# Nanobody variants against ferrous iron transport protein A from Bacillota

Target sequence: MPLTMVNVGEVNKIRKIGGNEETRRFLENLGFVAGSEVTVLSTIGGNVIVNIKDSRIAINQDMARHIMV

Starting nanobody, numbered sequentially rather than by an antibody scheme: QVQLVESGGGVVQTGDSLMLSCTVSGHPFSILVMGWFRQTPRKQREFVAAIDNVFGELIYGNSVKGRFTVSRDNAKNMVYLRMNSLKPEDTAVYFCAVSLYFVGPQRRPDDYNYWGQGTQVTVSS

Modelled complex:
Amino acid sequence: MPLTMVNVGEVNKIRKIGGNEETRRFLENLGFVAGSEVTVLSTIGGNVIVNIKDSRIAINQDMARHIMV
Amino acid sequence: QVQLVESGGGVVQTGDSLMLSCTVSGHPFSILVMGWFRQTPRKQREFVAAIDNVFGELIYGNSVKGRFTVSRDNAKNMVYLRMNSLKPEDTAVYFCAVSLYFVGPQRRPDDYNYWGQGTQVTVSS
């Protein structure tokens, strides 16, 4: 399911990154890769705040929906 | 591809004001951070100012605090730097930079995804 549909606070494992090649490279460079753990910490004004590889990162929902868990 | 175009640079006198602007285009996602850096020939890029679209926070480098103001126009994808009380030490190439993500206070160049080509600001005595 897309990361935008998970419950806040749940640890999820990334299954794949969708979208075009540019989107996949961008997300992978931030640490969103298959097999990595990701946790949604909150949502603010169309942005998703996540924990990935012990870093807090905010990305917009359009970007977050490409992260499949 | 993402393009950033700075404008408003030039030669001014000590004590003058100047406004820089930067237009951002070609990005597939909303911009989350817009910032300004500057560089002189002998130094690394120095953080000047930034504004985020997550919390709406403004951050400034210590050397410009109280004199410079950063702002943005989200509808036009523009970021501005208003520079007041300019000093010769402010002479530099000024770069705008943007990030499609936010990791807290983004003062380091490595935190920014896309960069403009820079615009020269020269402050004469």
């Amino acid at each position: 399911m897309p990361l935008t549909m998970v419950n806040v606070g749940e640890v999820n494992k990334i299954r794949k990154i969708g979208g075009n090649e540019e989107t996949r490279r961008f997300l992978e460079n931030l640490g969103f890769v298959a097999g990595s753990e990701v946790t949604v910490l909150s949502t603010i004004g169309g942005n998703v705040i996540v924990n990935i590889k012990d870093s807090r990162i905010a990305i917009n929902q359009d970007m977050a929906r490409h992260i499949m868990v | 591809q993402v393009q950033l175009v700075e404008s408003g640079g030039g030669v001014v006198q000590t004590g003058d004001s100047l406004m820089l602007s930067c237009t951002v285009s070609g990005h597939p996602f909303s911009i989350l951070v817009m910032g300004w850096f500057r560089q002189t020939p002998r130094k690394q890029r120095e953080f000047v100012a930034a504004i985020d679209n997550v919390f709406g926070e403004l951050i400034y480098g210590n050397s410009v605090k109280g004199r410079f103001t950063v702002s943005r126009d989200n509808a036009k994808n523009m970021v501005y730097l208003r520079m007041n009380s300019l000093k010769p030490e402010d002479t530099a190439v000024y770069f705008c930079a943007v990030s499609l993500y936010f990791v807290g206070p983004q003062r380091r160049p490595d935190d920014y995804n896309y960069w403009g080509q820079g615009t020269q600001v020269t402050v004469s005595s």

All structures and binding effects described here are model predictions, not experimental findings.

## Positions across the three CDR loops

Round 1 placed serine at the binder's Asn53, in CDR2. The variant was predicted to keep about the same affinity. Neither it nor the starting design could be placed reliably on the target, and the starting design remained the parent sequence.

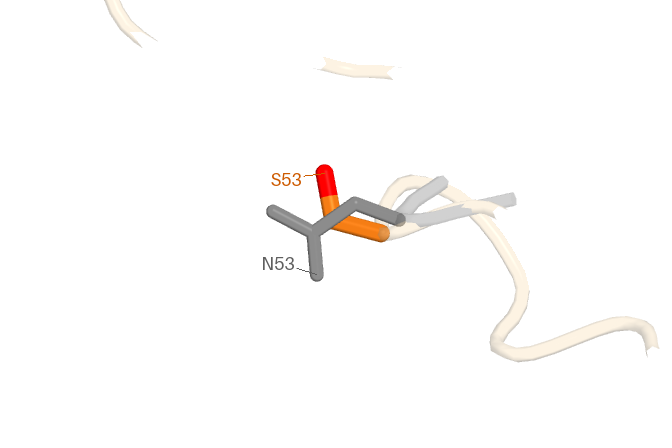
Serine in place of Asn53, with no target residue near enough to draw; close-ups show old side chains in gray, new ones in orange and target residues in blue. Dashes in these pictures mark polar contacts in a single prediction; the text goes by what most predictions agree on, which may be fewer bonds.

Round 2 introduced asparagine in place of Ser30 (CDR1) and arginine in place of Tyr114 (CDR3). Together they decreased predicted affinity and were discarded. With no dependable binding geometry, contacts could not explain the decline.

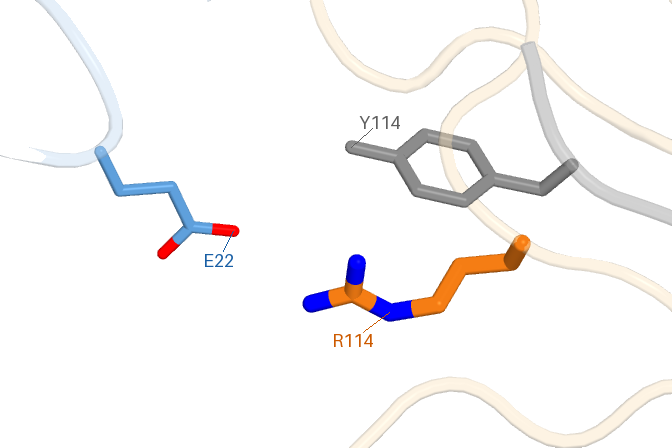
Arginine in place of Tyr114, with target Glu22.

In round 3, the binder received serine in place of Phe29 (CDR1) and glutamate in place of Asp111 (CDR3). No net effect on binding was predicted. Its placement stayed uncertain, and neither change was kept.

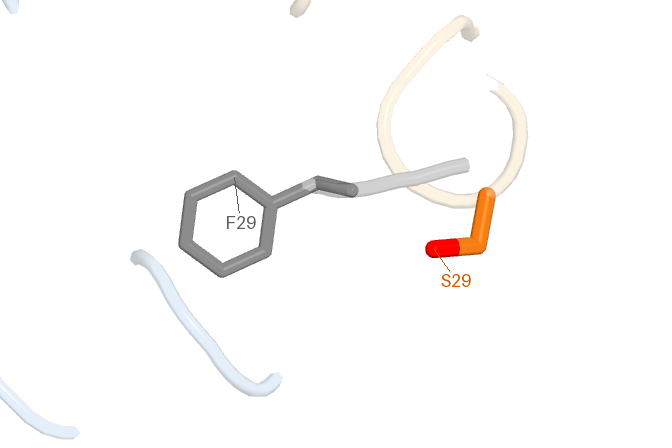
Serine in place of Phe29, with the old binder laid onto the new pose and no target residue near enough to draw.

Round 4 tested valine in place of Phe29 with glutamine in place of Asn53. This variant lost predicted affinity and was dropped. Again, there was no trustworthy interface to interpret.

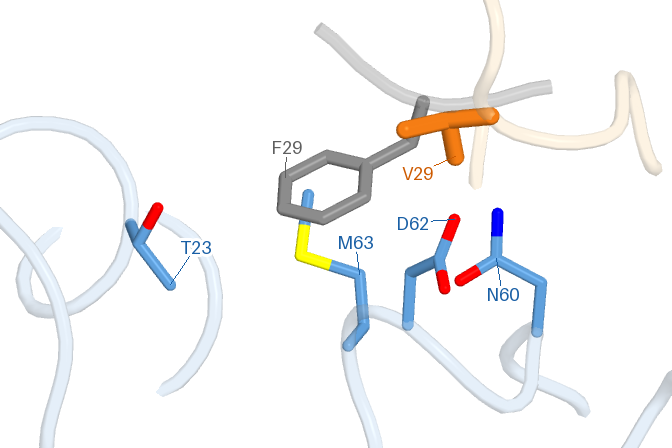
Valine in place of Phe29, with target Thr23, Asn60, Asp62 and Met63.

## CDR3 position 103 and CDR1 positions 29 and 30

Round 5 put arginine in place of Val103, in CDR3. The change greatly increased predicted affinity, and the variant became the parent sequence. The binder now adopted a credible pose, with Arg103 resting against Ile57 on a target strand. Arginine's long aliphatic stem may cover this hydrophobic residue while its charged tip stays solvated, although that contact alone hardly explains so large an effect.

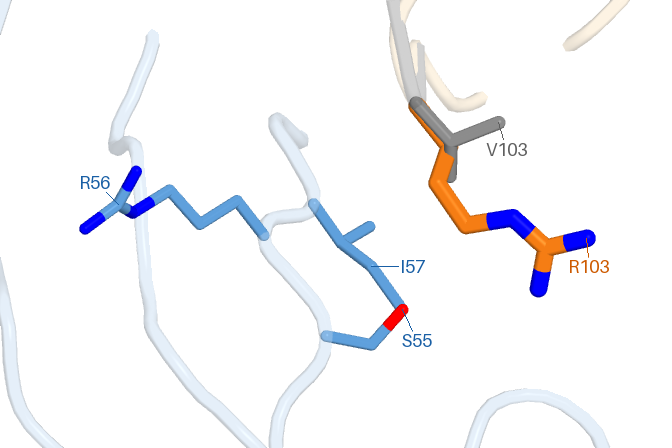
Arginine in place of Val103, with target Ser55, Arg56 and Ile57.

Round 6 brought serine in place of Phe29 and histidine in place of Ser30. Enhanced binding was predicted, and both were carried forward. Phe29 had lain against target Thr23, Asp62 and Met63, whereas Ser29 made a backbone hydrogen bond to Asn60. Ser30 had touched Asn60 and hydrogen-bonded to Asp62; His30 lay against both without those bonds. Binder Leu100 and Phe102 lost their packing against target Met63 and Ala58, respectively. This partly polar patch may suit the new arrangement better, but neither change could be credited alone.

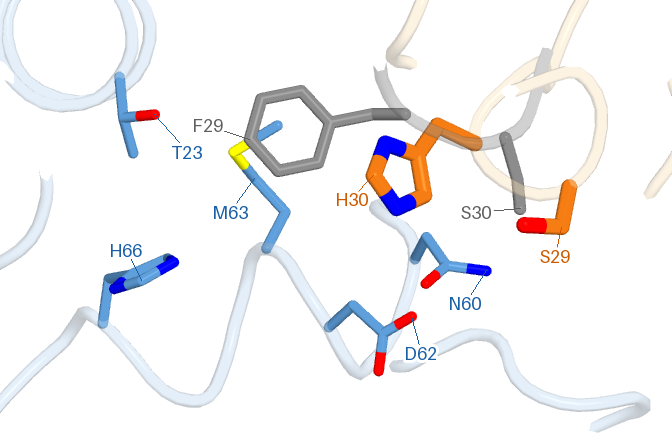
Histidine in place of Ser30 and serine in place of Phe29, with target Thr23, Asn60, Asp62, Met63 and His66.

In round 7, glutamate went in place of Ser29. The variant gained predicted affinity and became the parent sequence. The backbone bond to target Asn60 persisted, and the binder's framework Gln1 gained a hydrogen bond to target Glu22. Glu29 also brought a negative charge close to target Asp62, which would ordinarily be unfavorable, so its own contacts did not explain the gain.

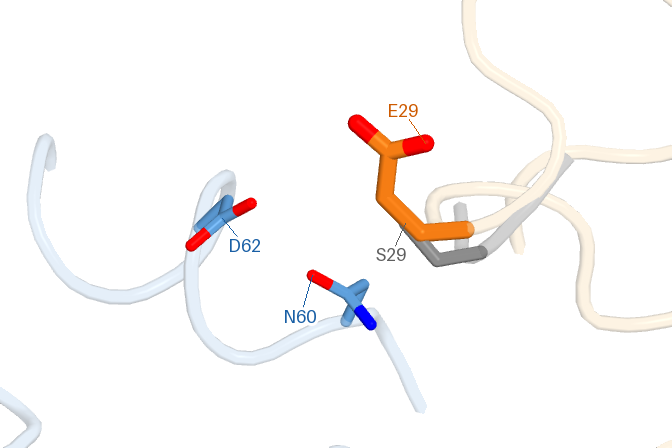
Glutamate in place of Ser29, with target Asn60 and Asp62.

## The aromatic side chains and position 29

Round 8 combined aspartate in place of Glu29 with phenylalanine in place of Tyr101 (CDR3). The pair lowered predicted affinity and was not kept. Asp29 held the backbone bond to target Asn60 without the close approach to Asp62. Tyr101 had contacted target Phe26, Leu30 and Ile57, but Phe101, lacking the hydroxyl, no longer reached Ile57. Binder His30 also lost contact with target Met63. Reduced coverage of hydrophobic surface may have contributed, though the changes were not separated.

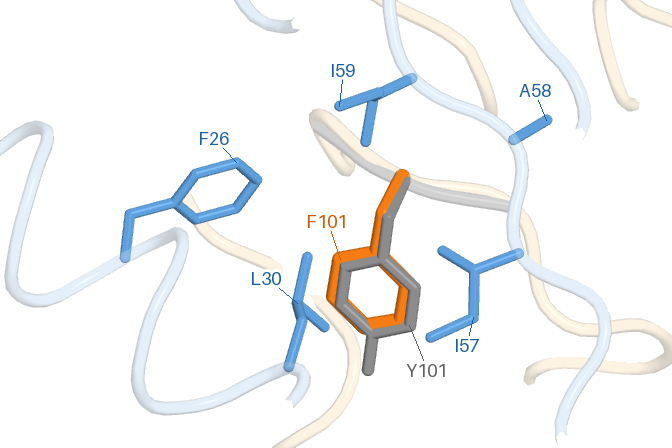
Phenylalanine in place of Tyr101, with target Phe26, Leu30, Ile57, Ala58 and Ile59.

In round 9, the binder took histidine in place of Tyr114. No net effect on binding was predicted, and the parent sequence stood. Tyr114 had hydrogen-bonded to Glu22 on a target helix, which the shorter histidine only grazed. That bond therefore appeared dispensable.

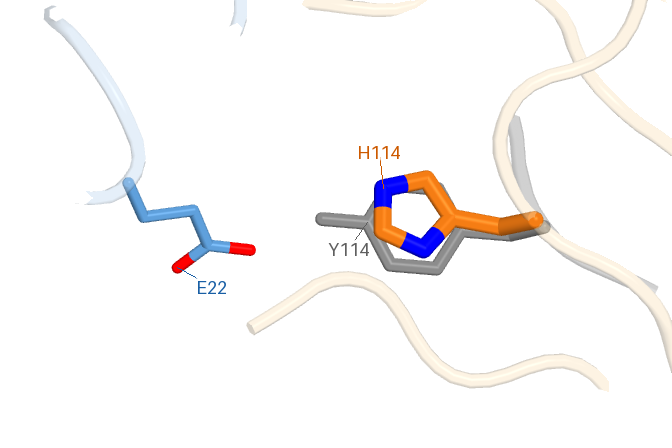
Histidine in place of Tyr114, with target Glu22.

Round 10 paired serine in place of Glu29 with tyrosine in place of Phe55 (CDR2). The variant roughly kept its predicted affinity and was not adopted. Ser29 preserved the backbone bond to target Asn60 and removed the like-charge pairing with Asp62, while Gln1 lost its bond to Glu22. Either aromatic ring at position 55 rested on target Ile44. Given round 7, the tyrosine may have offset the return to serine, or glutamate's advantage may have been modest.

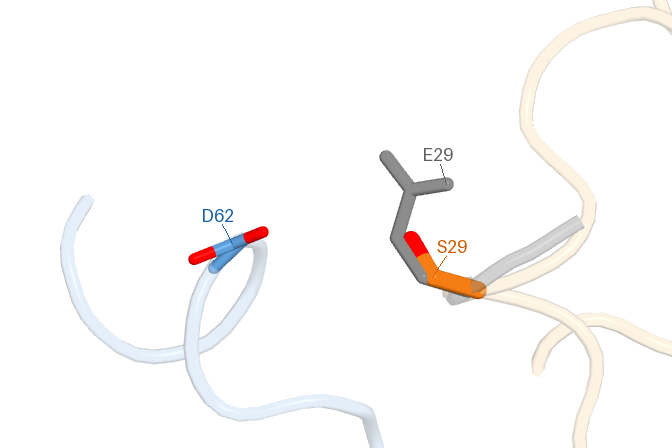
Serine in place of Glu29, with target Asp62.

## The loops along the target's strands

Round 11 introduced glycine in place of Leu32 (CDR1) and valine in place of Phe102 (CDR3). These changes sharply decreased predicted affinity and were discarded. Leu32 had nestled among target Asn47, Ala58, Ile59 and Asn60, and Phe102 had made a backbone-to-backbone hydrogen bond with Ala58. The variant had no reliable pose. Glycine would remove the leucine's packing, and β-branched valine might reshape CDR3; either could have been responsible.

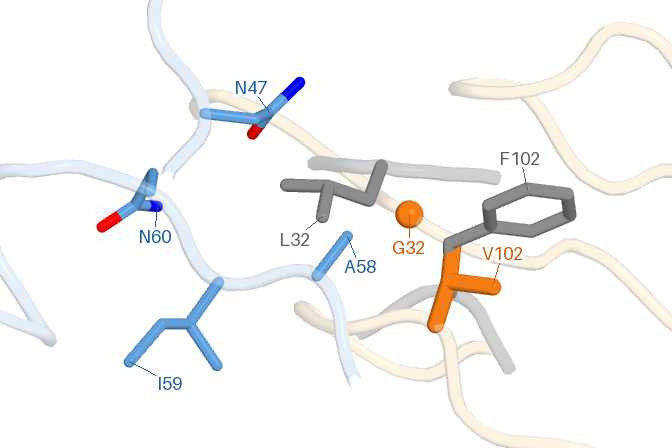
Glycine in place of Leu32 and valine in place of Phe102, with target Asn47, Ala58, Ile59 and Asn60.

Round 12 gave the binder valine in place of Leu100 and tyrosine in place of Phe102, both in CDR3. Severe impairment of binding was predicted, and the parent sequence stayed. Leu100's contact with target Phe26 and the backbone bond to Ala58 were lost along with any dependable pose. Valine may be too short to reach Phe26, or the added hydroxyl may fit poorly.

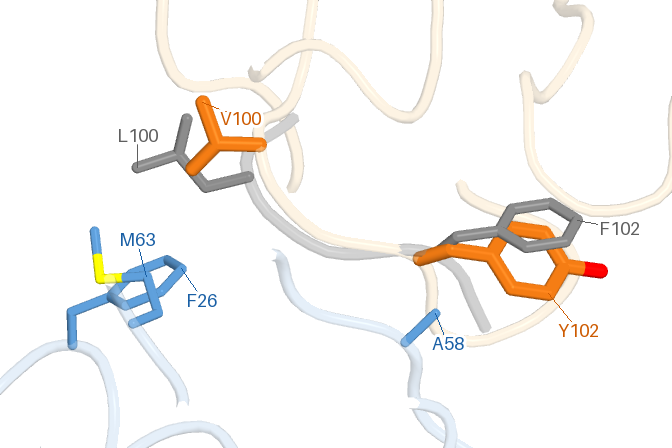
Valine in place of Leu100 and tyrosine in place of Phe102, with target Phe26, Ala58 and Met63.

Round 13 tested leucine in place of Phe102 alone. Predicted affinity was about the same, and the change was not kept. The backbone bond to target Ala58 survived, suggesting that it needs no aromatic ring. Binder Tyr101 lost contact with target Ile57 at no evident cost, so that loss alone was unlikely to explain round 8.

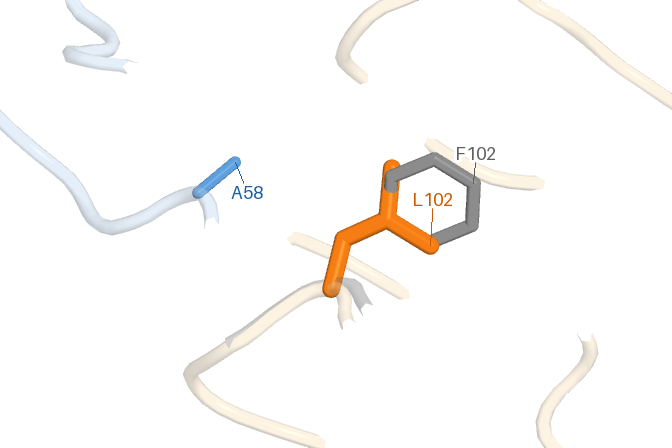
Leucine in place of Phe102, with target Ala58.

Round 14 put isoleucine in place of Val54, in CDR2. The change left predicted affinity essentially unaltered and was not carried forward. Valine had only skimmed target Ile44, Asn47, Ile49 and Ala58, while the larger isoleucine settled against Ile44, Asn47 and Ala58. Losing the Gln1 bond to target Glu22 and the Leu32 contact with target Asn60 may have cancelled any benefit.

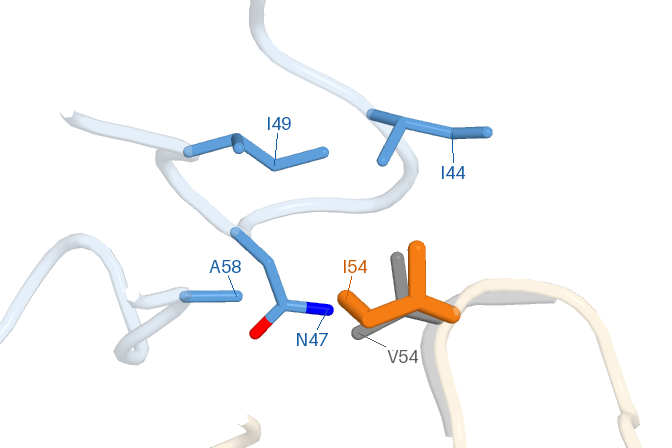
Isoleucine in place of Val54, with target Ile44, Asn47, Ile49 and Ala58.

In round 15, the binder received serine in place of Leu32 and aspartate in place of Arg103. A large impairment of binding was predicted, and both were rejected. The model could no longer place the binder with confidence. Short polar side chains would probably replace neither Leu32's packing around target Ala58 and Ile59 nor Arg103's against Ile57, though their separate effects were unknown.

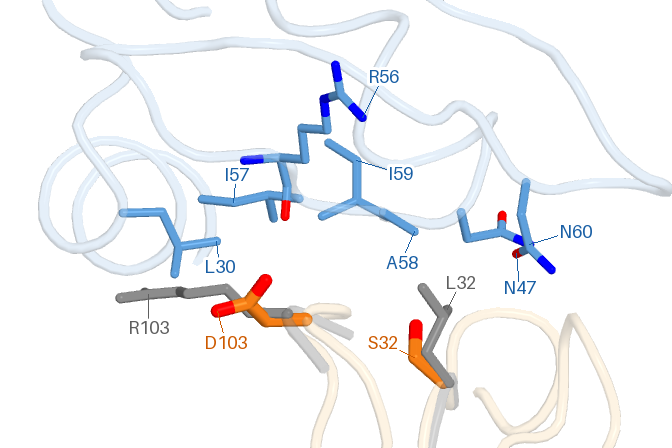
Serine in place of Leu32 and aspartate in place of Arg103, laid onto the parent's pose, with target Leu30, Asn47, Arg56, Ile57, Ala58, Ile59 and Asn60.

Round 16 restored valine in place of Arg103. The variant lost much of its predicted affinity and was discarded. Both the contact with target Ile57 and the credible pose disappeared, mirroring round 5. Even with the CDR1 changes present, a short hydrophobic side chain could not stand in for arginine.

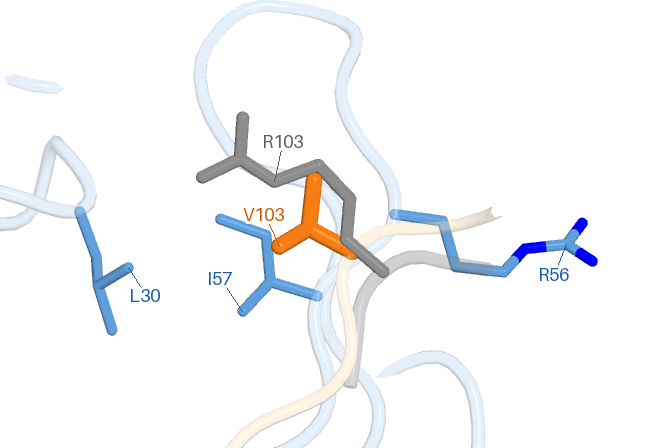
Valine in place of Arg103, with target Leu30, Arg56 and Ile57.

## The complete interface

The best design came from round 7, with glutamate in place of Phe29, histidine in place of Ser30 and arginine in place of Val103. It was predicted to bind far better than the starting design, with moderate confidence in the modelled interface.

Final sequence: QVQLVESGGGVVQTGDSLMLSCTVSGHPEHILVMGWFRQTPRKQREFVAAIDNVFGELIYGNSVKGRFTVSRDNAKNMVYLRMNSLKPEDTAVYFCAVSLYFRGPQRRPDDYNYWGQGTQVTVSS

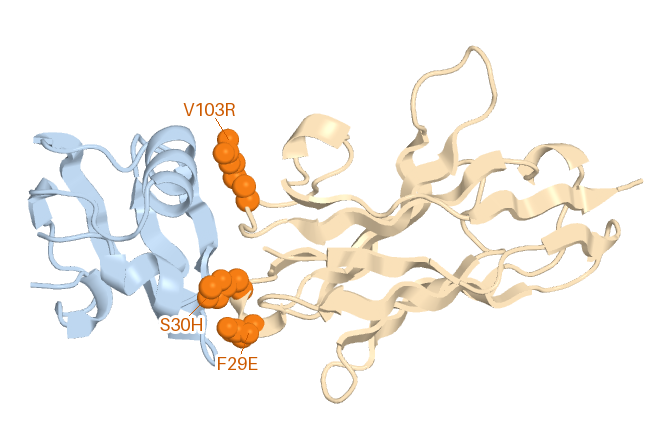
The final complex, with the target in pale blue, the binder in pale orange and side chains that differ from the start as orange spheres.

The predictions favored a binder that covered the target's strand from Ile57 to Asn60 and the neighboring helical Phe26 and Leu30. Arginine at binder position 103, against Ile57, was the clearest preference. Leucine at 32 and 100 and tyrosine at 101 supplied hydrophobic packing, although the evidence for each came from paired changes. Position 102 held its backbone bond to Ala58 with phenylalanine or leucine. Near target Asn60 and Asp62, the models favored histidine at 30 together with glutamate, or possibly serine, at 29.

At the margins, either valine or isoleucine at 54 and either aromatic tested at 55 appeared acceptable beside target Ile44, and hydrogen bonds to target Glu22 seemed optional. The predictions argued against shortening Arg103 and, less conclusively, against small residues at 32, valine at 100, valine or tyrosine at 102, and aspartate at 29 combined with phenylalanine at 101.